Scientist: A protein surface that mixes charges, polar groups and hydrocarbon is hard to bind, because a partner must cover the oily parts while replacing the hydrogen bonds it takes from water. Here that surface belongs to ribosomal RNA small subunit methyltransferase G from an Acidobacteriota bacterium.

The target sequence is: MLAMSAKDTILRLERLAAQSGLQLNGEQAENLRAYLALLARWNSTVNLTSSVDTDSLLKRLIIEPLIAAKVIPGGELSLLDIGSGNGSPAIPIKLFRPNLHLTMVESKTRKSAFLREALRTLDLQDSTVETARWEDLLLRNDLLESMAFVSVRAVSVDSASLNRLQSFLQYEGKMLLFESSGKTKESRSLSPPLVLMETVQLVESLGSRLVVLQKEKVSR

The starting 65-residue minibinder is: DDDDDDDRERARYILSRLLDMFMDGEPDEEELEELLEEARKIKNPRTREMLMNIIMSMLAAAEEQ

This is the structural model for those sequences.
């Protein structure tokens, strides 16, 4: 995937970020490069370097999370990332918003081991990995109604799952749903306490959108 | 025109899913076969062939493990 030099990778990241209205400082760019290098070493399953455009990969893995991070104000806010997988979007968001208190939830042991290695290698403070199904975390009182943000990037998130996931959010907290092209026609209905705040265009060539929901203090 | 918009949306969906599988390093053969059928519906022959070749390459790699 990244046969290019470290310098070439940073220049490409800076160019792609600038195209999306983002300005990376040198430390941010180097930390993102280091994350990419770690992921490339860990991901040995499929040889796609000749078939998959490098810019598209960087847009999906890095730029889309950074665009989404603009929804998160600076400060010591909590983020719970559901099904964190390879660490995107959570790790790029944390690298852009280093004061976040990040919890990544991943049920697969091999994937959670990578996430812990990434936290260690990148020296990410105030960040943890829960090796669990997110449903089992609903039994954890310390996680309930305590998160300023919950992020999910999945093929689909149905209404039943949204109703359960919102229990992690504090009032006025926001759920960040990374959705692919073609999912806007899903017949998902929102129930209190979740309301739609906005839909943010991610990278147009990838057809992705960020759906931002807010948990409101709503009485029946 | 409507045909070009349908092709563009379909291609974006397929590419997005392929990128996720590549990043995850765990290709799903069942989903890859579904994406191949979606790619066959693309009317522009250059776009269709490009995506089908990527998908078939990923299927071949998955079968060799």
């Amino acid at each position: 995937m990244l046969a290019m030099s470290a310098k070439d990778t940073i220049l490409r990241l800076e160019r792609l970020a600038a195209q999306s209205g983002l300005q990376l400082n040198g430390e941010q760019a180097e930390n993102l490069r280091a994350y990419l290098a770690l992921l490339a070493r860990w991901n040995s399953t499929v040889n796609l370097t000749s078939s998959v455009d490098t810019d598209s990969l960087l847009k999906r893995l890095i730029i889309e999370p950074l665009i989404a991070a603009k929804v998160i104000p600076g400060g010591e806010l909590s983020l719970l990332d559901i099904g964190s997988g390879n660490g995107s979007p959570a790790i790029p968001i944390k690298l852009f918003r280093p004061n976040l208190h990040l919890t990544m939830v991943e049920s697969k042991t091999r994937k959670s081991a990578f996430l812990r290695e990434a936290l260690r290698t990148l020296d990410l403070q105030d960040s943890t990995v829960e090796t669990a199904r997110w449903e089992d975390l609903l039994l954890r009182n310390d996680l309930l109604e305590s998160m300023a943000f919950v992020s999910v990037r999945a093929v689909s998130v149905d209404s039943a799952s949204l109703n359960r996931l919102q229990s992690f959010l504090q009032y006025e907290g926001k759920m960040l749903l990374f959705e692919s092209s073609g999912k806007t026609k899903e017949s998902r209905s929102l129930s209190p306490p979740l309301v739609l705040m906005e839909t943010v265009q991610l990278v147009e060539s990838l057809g992705s959108r960020l759906v931002v929901l807010q948990k409101e203090k709503v009485s029946r | 025109d409507d045909d070009d918009d349908d092709d563009r949306e379909r291609a974006r969906y397929i590419l997005s899913r392929l990128l996720d599988m590549f990043m995850d390093g765990e290709p799903d053969e069942e989903e890859l076969e579904e994406l191949l059928e979606e790619a066959r519906k693309i009317k522009n022959p250059r776009t269709r062939e490009m995506l089908m070749n990527i998908i078939m390459s990923m299927l071949a790699a998955a079968e060799e493990q």

Colleague: Every structure and effect I describe comes from a computed prediction of the interface, with nothing measured. The starting binder has no reliable placement on the target. Each mutant is compared with the parent sequence, meaning the best design so far.

Scientist: Does E9D with S16N compromise recognition of the target?

Colleague: No, predicted recognition improves, and both mutations are kept. The binder now settles into place, with N16 in its first helix lying against target S180 and hydrogen bonding to target R60 and the L206 backbone. Binder D9 has no consistent partner, but the two effects cannot be separated.

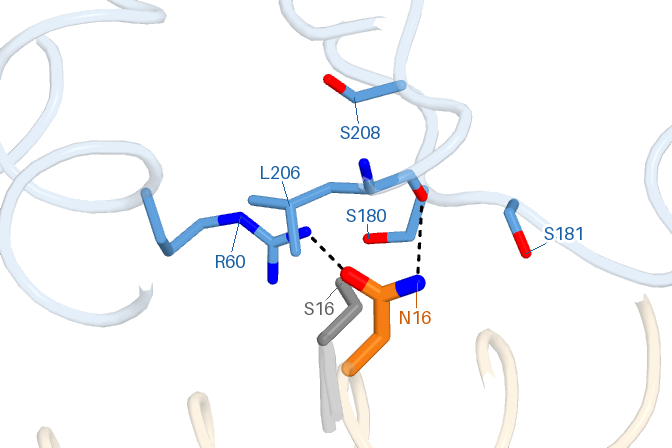
S16N is shown near target R60, S180 and L206, with the old side chain gray, the new one orange and target residues blue. Each close-up shows one of several predicted models, with close polar atoms joined by dashes; the text goes by what most predictions agree on, which may be fewer bonds.

Scientist: Up, down or flat: how does G25N affect binding?

Colleague: Flat, by prediction, so the parent sequence stays. This loop glycine only grazes target N43 and T45, and asparagine merely adds a brush with target R110.

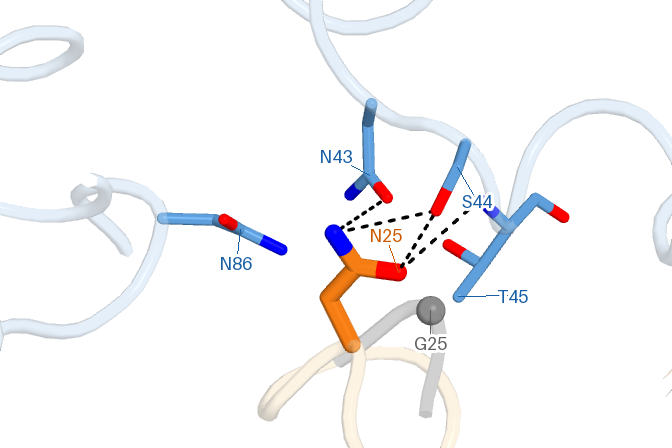
G25N is shown with target N43, S44, T45 and N86.

Scientist: Does the F22I mutant bind more tightly than the parent sequence?

Colleague: Yes, it is predicted to, and I22 is carried forward. Near the end of the first helix, isoleucine retains phenylalanine's contacts with target V46 and L57 and trades T45 for V52. Its backbone hydrogen bond moves from target T45 to N43. A compact, branched hydrocarbon probably fits this aliphatic patch better than a ring.

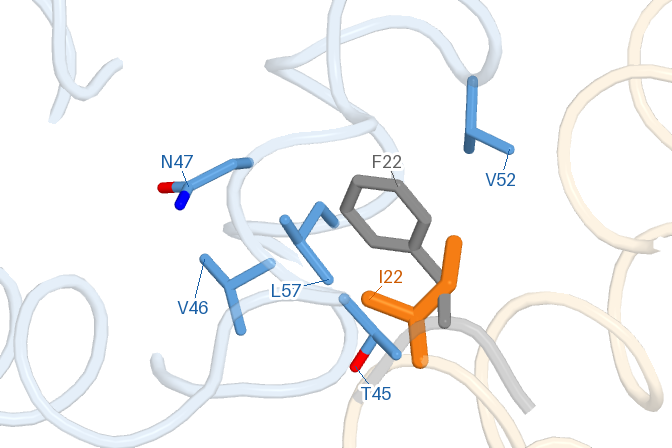
F22I is shown with target T45, V46, V52 and L57.

Scientist: What is the expected outcome of R12K, I22M, M23F and S57K?

Colleague: Probably diminished binding, so all are dropped. Binder K12 loses target G207, M22 gives up target V46 and L57 for T45 and T49, and F23 exchanges target R153 for L57. Binder position 57, in the third helix, still only skims target S51. Poorer hydrophobic packing at 22 may contribute, despite added backbone hydrogen bonds nearby.

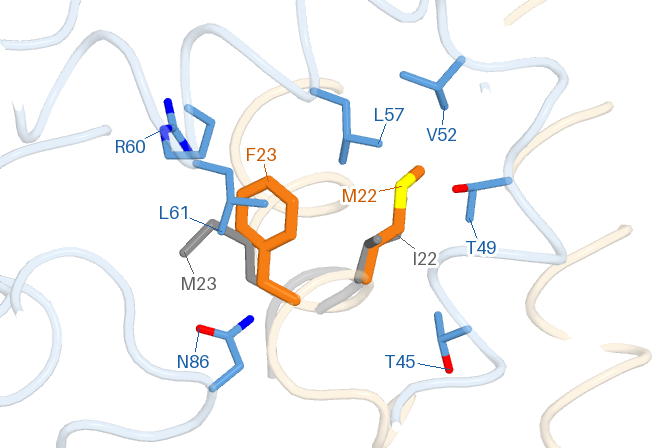
M23F and I22M are shown with target V52, L57, R60 and L61.

Scientist: Do N16S, L19I, M23N and G25H compromise recognition?

Colleague: Yes, predicted recognition suffers, and the parent sequence stands. Binder S16 lacks asparagine's hydrogen bonds to target R60, S180 and L206, plausibly because it is shorter. Binder I19 loses target V52 and L206, while N23 no longer rests against target R60 and R153. A new salt bridge from binder E26 to target K111 apparently cannot compensate.

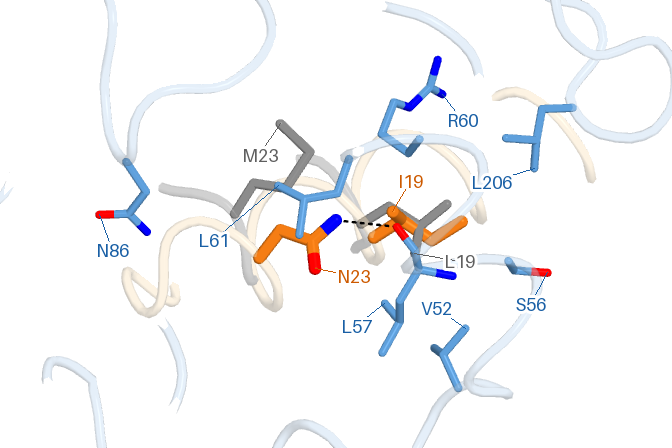
L19I and M23N are shown with target S56, L57, R60 and L61.

Scientist: Is binding up, down or flat with D3E, R10Q, M23G and S57E?

Colleague: Up, in the prediction, and all four are adopted. Where binder S57 hardly reaches the target, E57 hydrogen bonds to target S50 and S51. Binder G23 surrenders methionine's packing against target R60, L61 and R153, but its backbone now bonds to target N43 as well as N86. Binder E3 and Q10 make little or no contact. The new polar contacts may outweigh the losses, which include the hydrogen bond from binder N16 to target R60.

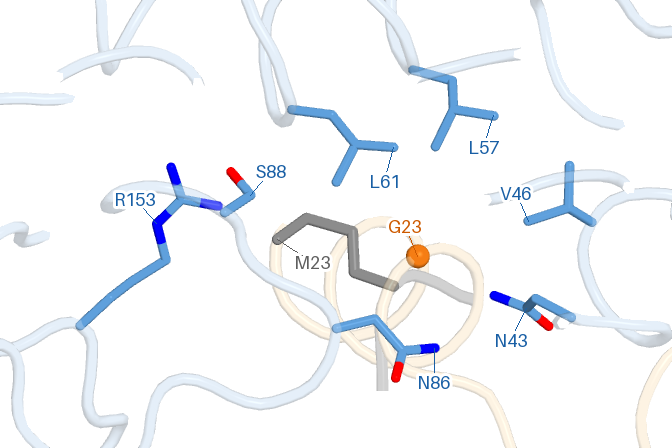
M23G is shown with target N43, L61, N86 and R153.

Scientist: Does the mutant with L19T, I22H, D24H and P27T bind more tightly?

Colleague: No, it is predicted to bind far less tightly and is discarded. It has no dependable placement, so new contacts cannot be read. In the parent sequence, binder L19 and I22 both cover target L57, D24 hydrogen bonds to target N86, and P27 rests on target T45. Making the two hydrophobic helix residues polar is one plausible cause.

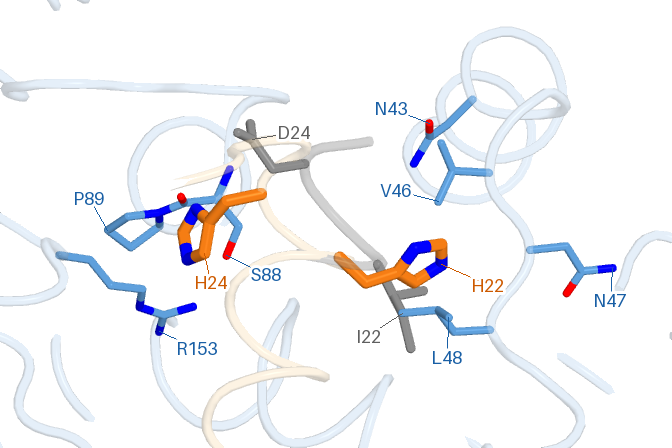
I22H and D24H are shown with target N43, V46, L48 and R153.

Scientist: What should I expect from M21Y, I22W, G25L and E57Y?

Colleague: Weaker predicted binding, so none is kept. The binder shifts, with W22 reaching target L2, L39 and L48 while leaving V46 and V52. Binder L25 meets target W42 and R110, Y21 finds no steady partner, and Y57 forfeits the hydrogen bonds to target S50 and S51. The added bulk may force a less favorable fit.

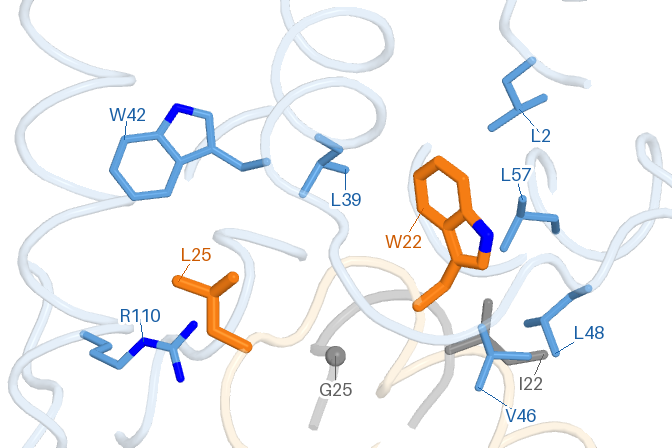
I22W and G25L are shown with target L39, W42, L48 and R110.

Scientist: Does G25N alone compromise recognition in the current parent sequence?

Colleague: Yes, severely, according to the prediction, so glycine stays. Binder N25 hydrogen bonds to the target R110 backbone, but binder R12 and E57 lose bonds to the backbones of target S205 and S51, and binder Y13 leaves target K183. This mutation is neutral in the earlier background, so its cost here may come from pulling other contacts out of line.

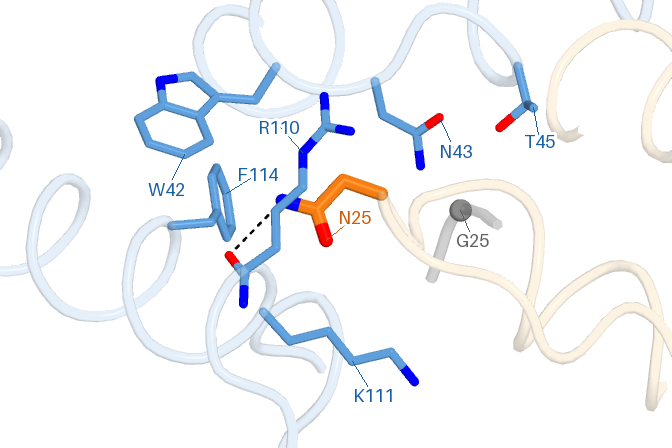
G25N is shown with target N43, T45, R110 and K111.

Scientist: Up, down or flat for D1S together with G25N?

Colleague: Predicted binding is far down, and neither is retained. Binder position 1 has no lasting contact either way. Binder N25 again engages target R110, and the same bonds to target S205 and S51 disappear.

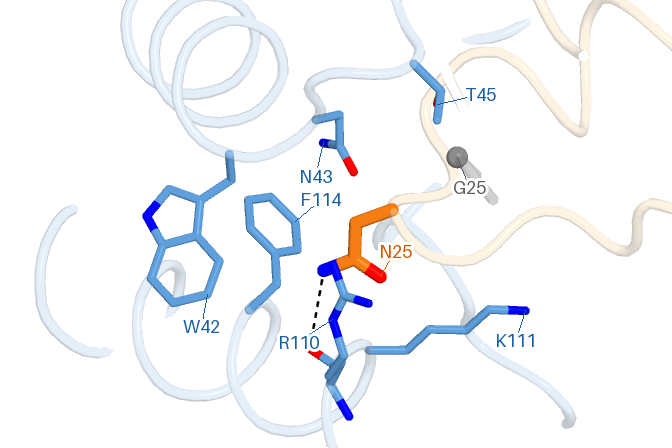
G25N is shown with target W42, N43, R110 and F114.

Scientist: Do D9E, Q10N, A11G and G23A make binding tighter?

Colleague: No, modelled binding is about as tight, leaving the parent sequence in place. Binder A23 keeps a backbone bond to target N86 but not N43. Binder N16 regains its bond to target R60, while R12 loses target S205 and G207. The new residues at 9 to 11 hardly engage the target, and gains and losses seem to cancel.

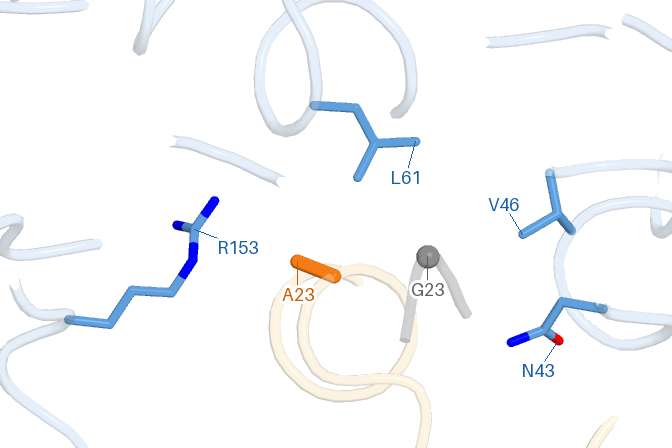
G23A is shown with target N43, V46, L61 and R153.

Scientist: What is the expected outcome of R12H, G25N, E26D and P27L?

Colleague: Probably improved binding, and this becomes the parent sequence. Binder D26 forms salt bridges with target K108 and K111, where glutamate makes only glancing contacts. Binder H12 bonds to the backbone of target S205 and G207, replacing arginine's bonds to E204 and S205, and L27, like proline, rests on target T45. Binder N25 now bonds to target S44 instead of R110, suggesting that its neighbors steer it. No single mutation can take the credit.

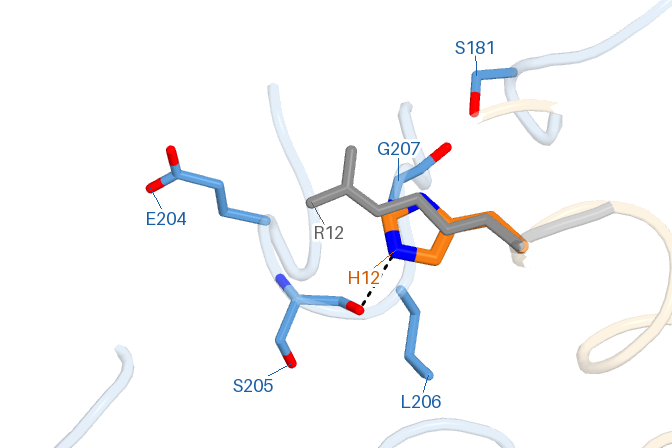
R12H is shown with target E204, S205, L206 and G207.

Scientist: Do D9N, H12L, Y13K and N16T compromise recognition?

Colleague: No, predicted recognition is essentially unaffected, though they are not adopted. Binder positions 9, 12 and 16 lose their hydrogen bonds, and K13 approaches the like charge of target K185. Binder L12 and T16 both lie against target L206, but the contacts do not really explain this tolerance.

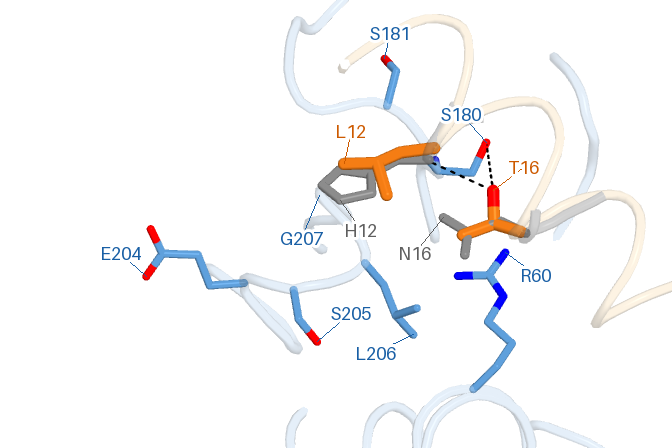
H12L and N16T are shown with target R60, S180, S205 and L206.

Scientist: Does A61V send binding up, down or leave it flat?

Colleague: Flat, as computed, so alanine remains. Either side chain at this third-helix position only brushes target L48, so the extra hydrocarbon probably has little to cover.

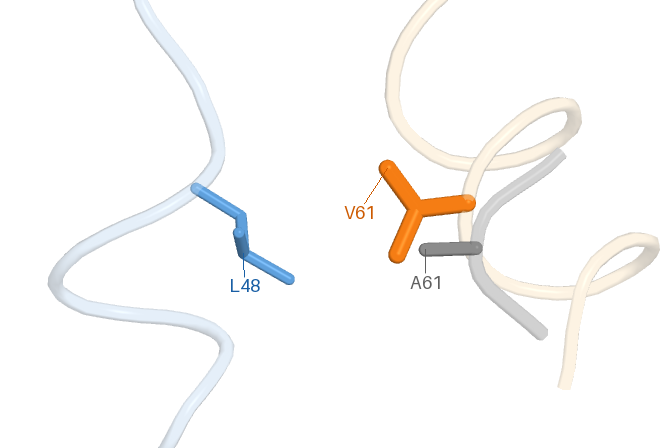
A61V is shown with target L48.

Scientist: Does the mutant with L15I, I22V, I54N and A61Q bind more tightly?

Colleague: No, far less tightly by prediction, and it is set aside. Binder N54, in the third helix, loses isoleucine's contact with target V52. Binder V22 still covers target V52 and L57 but loses a backbone bond to T45. Binder positions 15 and 61 stay peripheral, while D9, H12 and N25 each lose a hydrogen bond. The damage may well be shared.

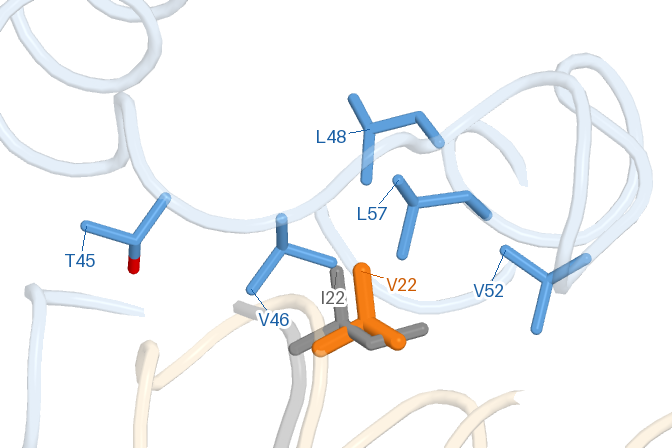
I22V is shown with target V46, L48, V52 and L57.

Scientist: What outcome is expected for L19E, D20W, G23T and N25T?

Colleague: Greatly diminished predicted binding, with no trustworthy placement, so the parent sequence holds. The mutations remove the acid at binder 20 that pairs with target R60 and R153, and put a charge where leucine covers target L57. They also enlarge position 23 and replace the asparagine that bonds to target S44. Any of these could contribute.

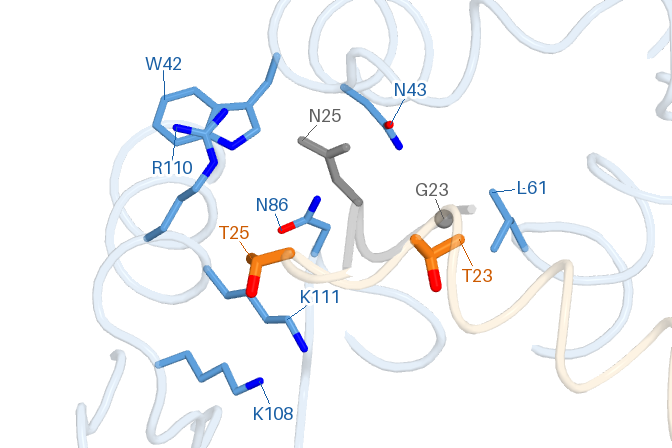
N25T and G23T are laid onto the parent sequence's pose, with target N43, L61, N86 and R110.

Scientist: Which design is best overall?

Colleague: The mutant that adds R12H, G25N, E26D and P27L. It has a confidently modelled interface and is predicted to bind far better than the start.

Its sequence is: DDEDDDDRDQAHYILNRLLDMIGDNDLDEEELEELLEEARKIKNPRTREMLMNIIMEMLAAAEEQ

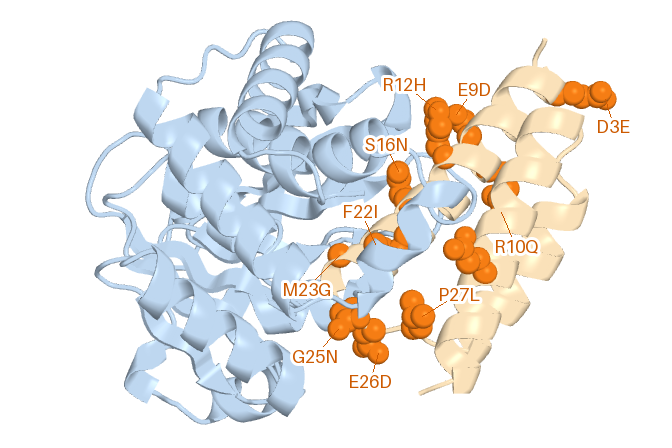
The whole final complex shows the target in pale blue and the binder in pale orange, with side chains that differ from the start as orange spheres.

Scientist: So what does this target want from a binder?

Colleague: The predictions favor an aliphatic center, with binder L19, I22 and I54 covering the patch around target V52 and L57. Only isoleucine at 22 is an isolated gain. A small residue at binder 23, glycine or perhaps alanine, suits the backbone contact with target N86.

Around that center, they favor acids: binder D20 facing target R60 and R153, D26 facing target K108 and K111, D24 at target N86, and E57 at target S51. Binder D9, H12 and N16 add hydrogen bonds but appear replaceable. The predictions disfavor combinations that put polar residues at binder 19, 22 or 54, or a large ring at 22. They also caution against asparagine at binder 25 when it turns toward target R110, since that new hydrogen bond comes with losses elsewhere in the interface.